The target is a type 1 pili tip component from unclassified Gammaproteobacteria.

Target sequence: MSRISALLNLWQDTAAKESSVCEYTLPLPVTDLARISALSTMYPGRTKEQIIVDLLSVALSDLEEVMPYIPGPGIISRDEFGDPIFEDVGPTPRFEAEAKKYLEQYRREIN

Starting nanobody, numbered sequentially along the chain: QVQLQQSGGGLVQAGGSLRLSCAASGRTFDIYTTGWFRQAPGKEREFVGGIEFDIGLPTYADSVRGRFTISRDDAKATVYLQMNSLKPEDTAVYYCATNTSIFPRFNRRRLTIWGQGTQVTVSS

In silico complex, binder last:
Amino acid sequence: MSRISALLNLWQDTAAKESSVCEYTLPLPVTDLARISALSTMYPGRTKEQIIVDLLSVALSDLEEVMPYIPGPGIISRDEFGDPIFEDVGPTPRFEAEAKKYLEQYRREIN
Amino acid sequence: QVQLQQSGGGLVQAGGSLRLSCAASGRTFDIYTTGWFRQAPGKEREFVGGIEFDIGLPTYADSVRGRFTISRDDAKATVYLQMNSLKPEDTAVYYCATNTSIFPRFNRRRLTIWGQGTQVTVSS
Repeated sequence: MSRISALLNLWQDTAAKESSVCEYTLPLPVTDLARISALSTMYPGRTKEQIIVDLLSVALSDLEEVMPYIPGPGIISRDEFGDPIFEDVGPTPRFEAEAKKYLEQYRREIN
Repeated sequence: QVQLQQSGGGLVQAGGSLRLSCAASGRTFDIYTTGWFRQAPGKEREFVGGIEFDIGLPTYADSVRGRFTISRDDAKATVYLQMNSLKPEDTAVYYCATNTSIFPRFNRRRLTIWGQGTQVTVSS
């Protein structure tokens, strides 16, 4: 099941969940805004803003999954079954470190 | 600093239902995903399904889609696996797993915190 397919099911059956938010103003192409608005009409348990947030979250998750894991020479741990977990020398550790820095910054800025 | 405690499981007849629980303790606000895995004797561990914290998005392996449901109770820091229409091939040890990364990952390589395992046995 793709994340997008799961998202359509989520919008059909549930109300949106709250999370920590920091407001950001973003101009959107008119055609994208029209599509988002149509979706909010088709799925009345979601506002236009909630649909944008959900789509962005899915897109970021999919982006993060395509970042390559590149196993390095060092074993950093073993899983519960004893299989080695190697150091990742690809782009993911830097991305995670940067994202964590901004998360800490934004948490400090929220009332 | 996060520990996972599993509960539920047991023996059930085919067609029956069970509900597994995965309760987190410690620094639970650092948890962004919880995944469910299962391992039958002599087989590789397989992904069953998982839930992403930010928007509460559940995903499922094809073999359980439509029969299993994942939900989360944030107040109790607990994730549930509701298993319906159980089949003998669902017999396995079930594990929940998480990490403290902000990334919703269900890759076994990235999940570093595991529950103790819960046996589920489905008789014909």

All structures and binding effects here are computational predictions, not experimental measurements.

The first variant combines P58->G in the nanobody's CDR2 with I102->F in CDR3, and predicted binding is reduced. P58 originally just grazes target M1, A6 and L10, while I102 rests against target A99 and L103. The variant cannot be placed reliably on the target, so whether a looser loop or a bulkier side chain is responsible stays open.

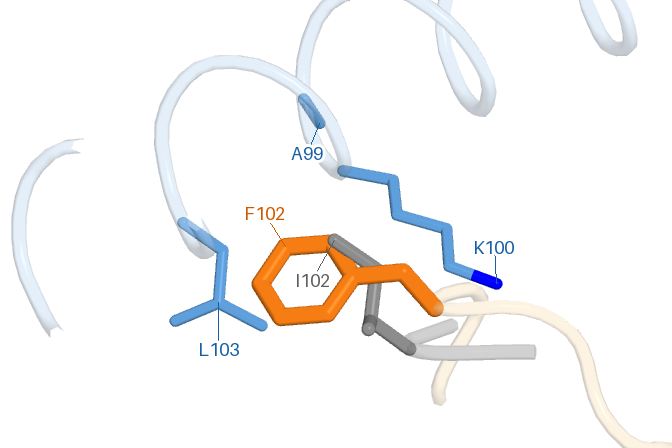
I102->F near target A99, K100 and L103, with the old side chain gray, the new one orange and target residues blue. Each close-up shows one of several predicted models, with close polar atoms joined by dashes; the description keeps to bonds found in a majority of the models.

With L57->F in CDR2 + R109->S in CDR3, predicted binding is sharply reduced. In the baseline, L57 nestles among target R3, A6, L7 and L10, and R109 lies against target Y69. Enlarging one and shortening the other could spoil both fits, but the new binding arrangement is too uncertain to tell.

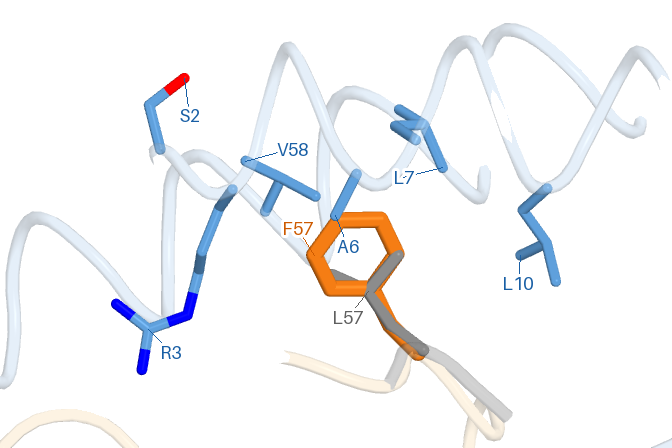
L57->F, overlaid on the earlier design's pose, near target R3, A6, L7 and L10.

E52->D in CDR2 + R105->S in CDR3 leaves predicted binding essentially unchanged. E52 forms a salt bridge with target R3 and a hydrogen bond to target S61, while the shorter aspartate makes no lasting contact. Serine also gives up R105's hydrogen bond to the target E64 backbone. These interactions may be dispensable, or the edits may offset each other. Neither is kept.

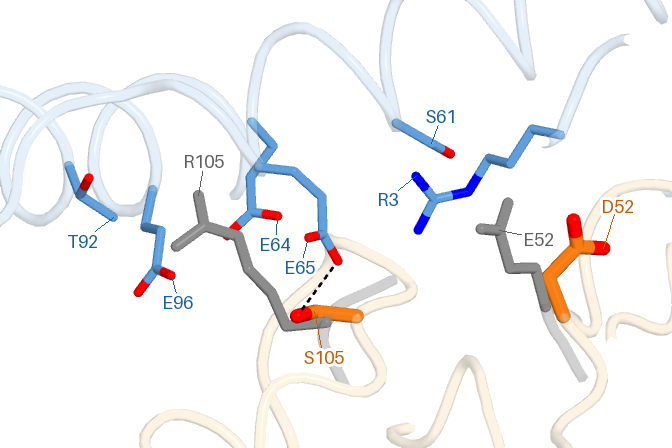
E52->D + R105->S near target R3, S61 and E64.

Next comes P104->R in CDR3, and predicted binding is improved. The proline only brushes target R3, S61 and E64. Arginine settles against S61, and the new residue makes a backbone hydrogen bond to E64. Nearby, binder F103 gains contact with target T92, and R105 bonds to the target M67 backbone. A long, positive side chain plausibly suits this polar, acidic patch. This variant becomes the baseline.

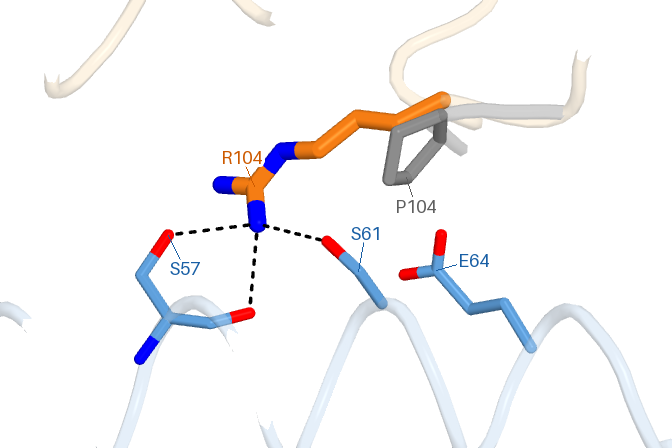
P104->R beside target S57, S61 and E64.

Predicted binding is greatly reduced by S101->D + F106->S, both in CDR3. The original residues have only glancing contacts, S101 with target E96 and F106 with target R3, yet the variant finds no dependable placement. Aspartate might repel E96, or the phenylalanine might be needed to shape the loop.

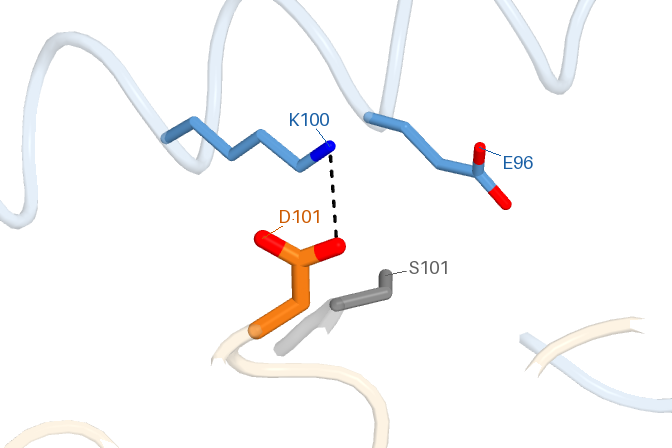
S101->D near target E96 and K100.

For the CDR2 pair E52->Q + G56->S, predicted binding is again strongly reduced. Glutamine removes the charge that pairs with target R3, and serine adds a side chain where glycine skims target L10 and K17. The new contacts cannot be modelled with confidence. Since the earlier E52->D variant tolerates losing the salt bridge, that loss alone is an unconvincing explanation.

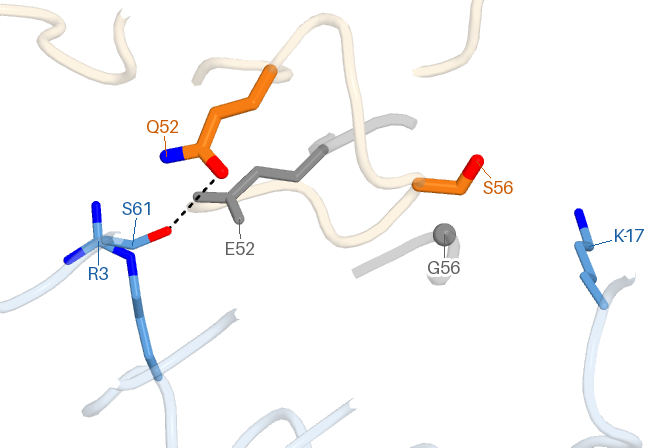
E52->Q + G56->S near target R3, K17 and S61.

Y32->F in CDR1 + R105->P in CDR3 improves predicted binding. Phenylalanine loses the tyrosine's hydrogen bond to target R107 but keeps the ring against target L103. Proline trades R105's hydrogen bonds to target E64, M67 and T92 for close contact with E64 and E65, and may stiffen the loop. Neither edit can be credited separately, and both enter the baseline.

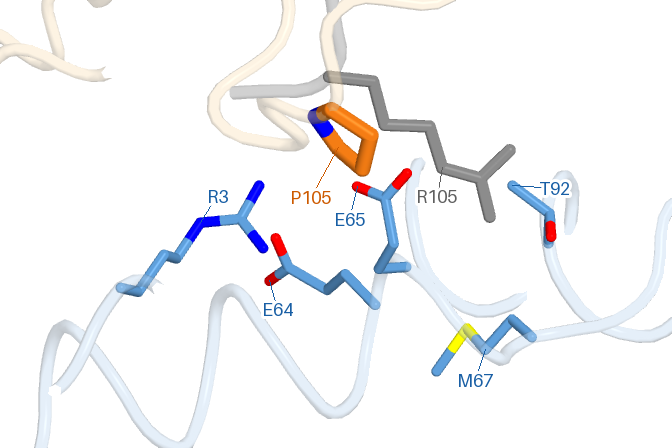
R105->P among target E64, E65, M67 and T92.

Changing that CDR1 position again with F32->L reduces predicted binding. Leucine loses the ring's contact with target L103 and finds no stable replacement. Binder F53 also loses a backbone hydrogen bond to target K17, though I102 gains contact with target K100. Hydrophobicity alone seems insufficient without the reach of an aromatic ring.

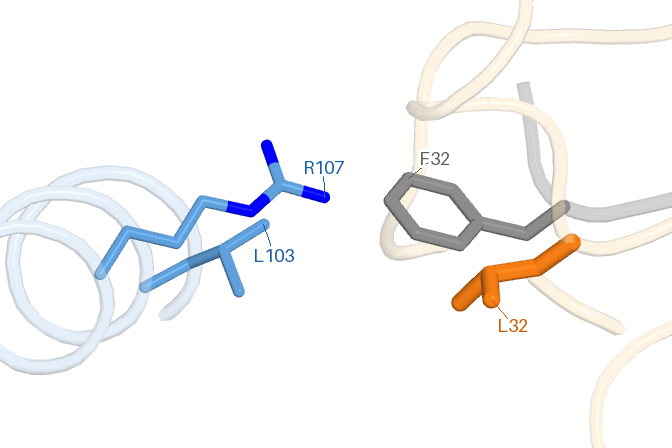
F32->L near target L103 and R107.

With F29->L, also in CDR1, predicted binding is improved. Both residues make the same backbone hydrogen bond to target R107, so the local contacts do not explain the gain. Elsewhere, binder R104 adds a hydrogen bond to target S57, perhaps because the smaller side chain lets the loops settle differently. The edit joins the baseline.

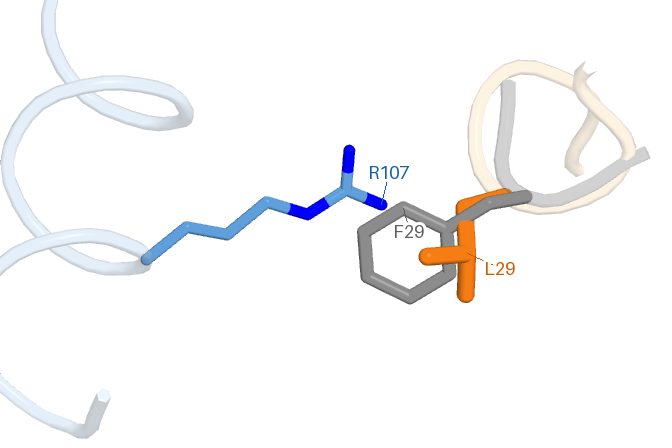
F29->L beside target R107.

R104->T in CDR3 leaves predicted binding much reduced. The baseline arginine now hydrogen-bonds to target S57 and S61 and forms a salt bridge with target E64. Short, neutral threonine bonds to target E96 instead. Some new contacts appear, including binder D54 with target S57, but L29 and F32 let go of target R107 and L103. The arginine probably helps position the whole nanobody.

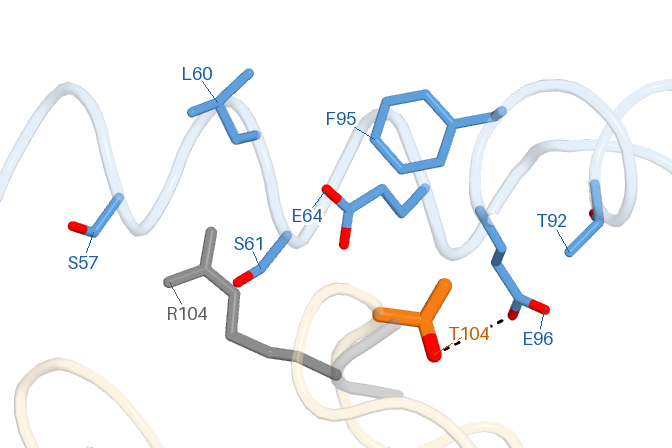
R104->T among target S57, S61, E64 and E96.

After I55->L in CDR2, predicted binding is substantially reduced. Both isomers lie against target D54 and S57, so the contacts offer no clear reason. Isoleucine branches closer to the backbone, and that shape may matter for the fit.

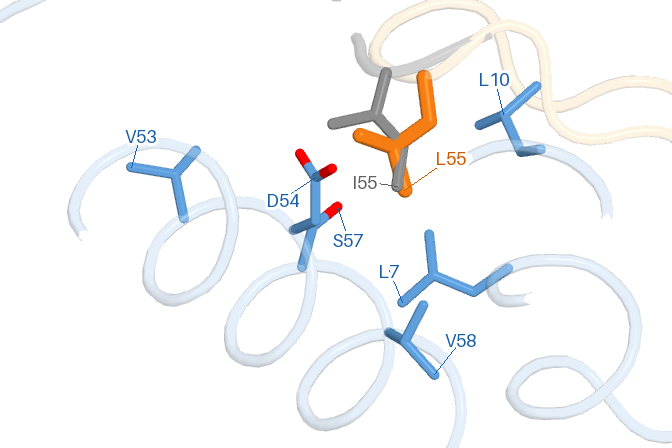
I55->L beside target D54 and S57.

R104->P restores the starting residue in CDR3, and predicted binding is sharply reduced. Proline has neither charge nor a hydrogen-bond donor, and only a faint contact with target E64 survives. As with threonine, binder L29 and F32 lose their target partners, and a new bond from R110 to target T92 does not compensate. This again suggests that arginine's reach and charge anchor the interface.

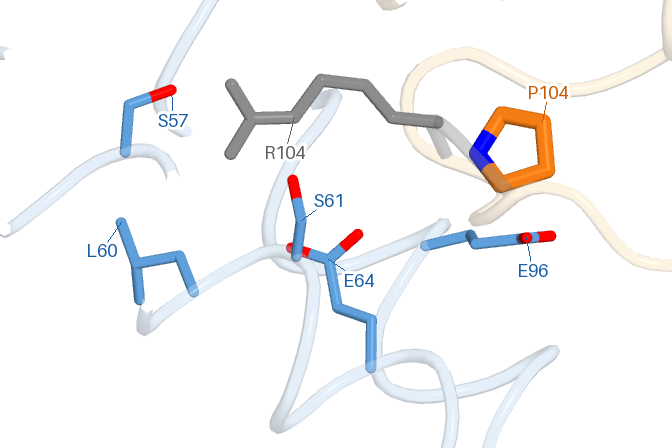
R104->P near target S57, S61 and E64.

When F32->L is made in the baseline that now carries L29, predicted binding is greatly reduced. The leucine again misses target L103 and merely grazes R107, while binder R104 loses a hydrogen bond to target S57. Both backgrounds point to an aromatic ring at this CDR1 position.

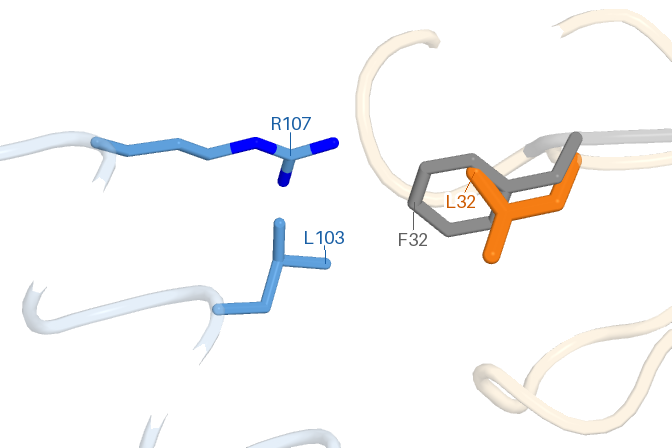
F32->L with target L103 and R107.

L57->I in CDR2 reduces predicted binding by a wide margin. Leucine spans target R3, A6 and L7, whereas isoleucine keeps only L7. Binder R104 also loses a bond to target S57. Moving the branch toward the backbone appears to leave this helical surface poorly covered.

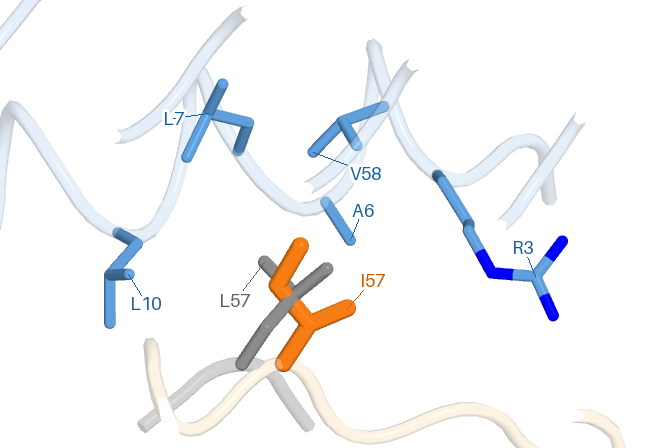
L57->I among target R3, A6 and L7.

With L57->F, this time alone, predicted binding is also strongly reduced. The ring still touches target R3, A6 and L7, but the binder's framework R65 loses target M1, and R104 loses a bond to target S57. The extra bulk may nudge the nanobody out of position. Together with the isoleucine result, this suggests a site sensitive to shape.

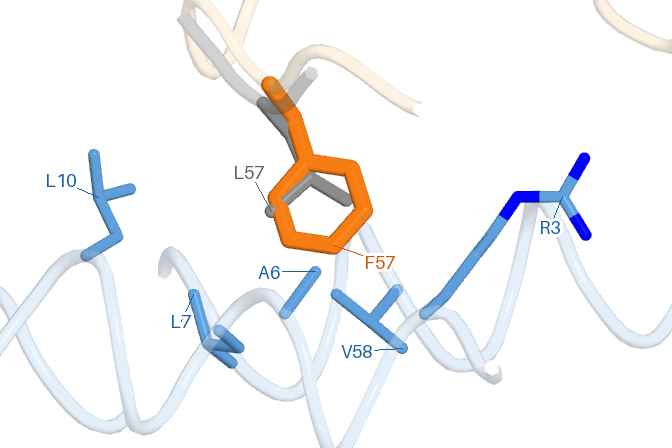
L57->F among target R3, A6 and L7.

Predicted binding is reduced by I55->V in CDR2. Valine keeps contact with target D54 but no longer reaches S57, and binder R104 loses a bond to that same serine. Valine retains isoleucine's branching, which may explain why it costs less than leucine, but it seems a carbon too short.

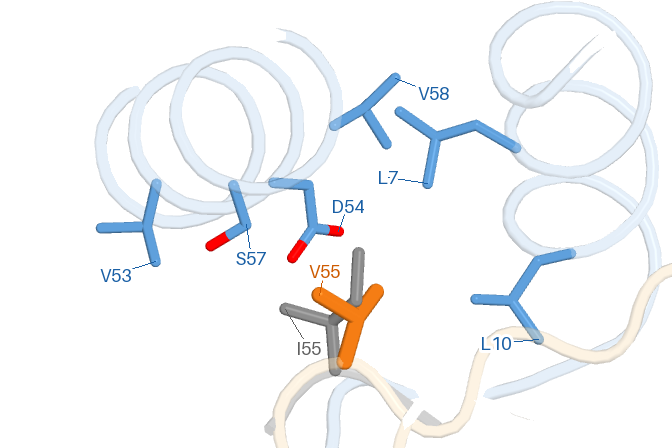
I55->V beside target D54 and S57.

Combining G56->D + T59->Y in CDR2 reduces predicted binding. Both original residues have only slight target contacts. Aspartate gains a salt bridge with target K17, and tyrosine lies against target M1 and R3, hydrogen-bonding to the latter. However, binder L57 loses its contact with R3, and framework D74 loses its own salt bridge with K17. The new side chains seem to compete with existing partners.

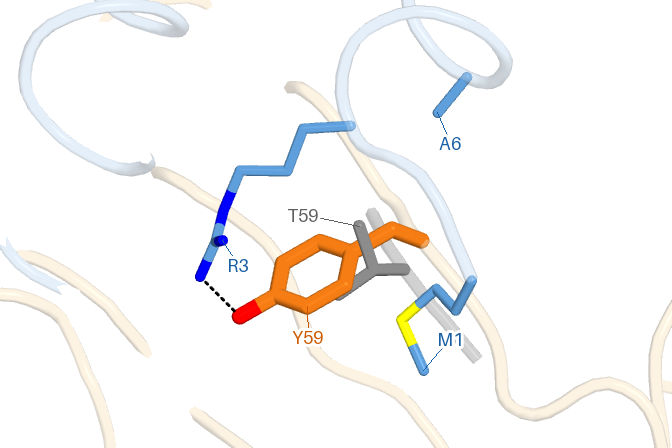
T59->Y near target M1, R3 and A6.

The best design overall carries F29->L + Y32->F + P104->R + R105->P. Its predicted binding is much improved over the start, with moderate confidence in the modelled interface.

Final sequence: QVQLQQSGGGLVQAGGSLRLSCAASGRTLDIFTTGWFRQAPGKEREFVGGIEFDIGLPTYADSVRGRFTISRDDAKATVYLQMNSLKPEDTAVYYCATNTSIFRPFNRRRLTIWGQGTQVTVSS

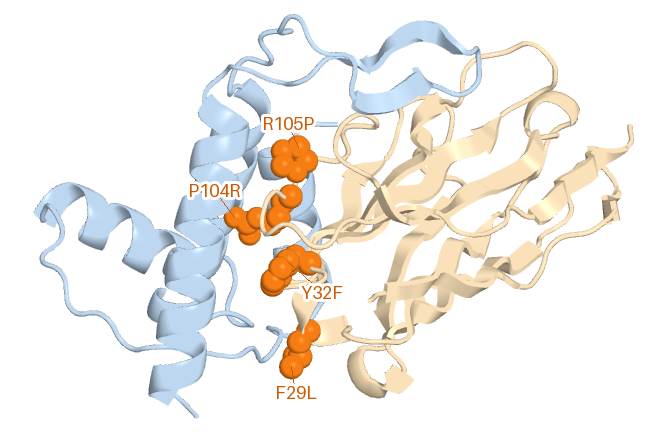
The final complex, with the target pale blue, the binder pale orange and the side chains that differ from the start as orange spheres.

Against this target, the predictions favor a CDR3 anchored by arginine at 104, whose length and charge suit target S57, S61 and E64. Proline fits at 105, although it arrives only as part of a pair. In CDR1, they favor an aromatic ring at 32 against target L103, and leucine over phenylalanine at 29. In CDR2, exact shape appears to matter: isoleucine at 55 against target D54 and S57, and leucine at 57 against target R3, A6 and L7.

Other binder residues support the modelled interface without being tested alone. I102 and F103 provide nonpolar packing around target A99 and F95. R108 and R110 pair with target E80, D88 and E96, while D30, E52 and D74 meet target R107, R3 and K17, respectively.

The predictions argue against shortening R104, replacing the ring at 32 with leucine, or treating similar hydrophobic residues as interchangeable at 55 and 57. They also suggest caution with new contacts that take a target residue away from an existing partner.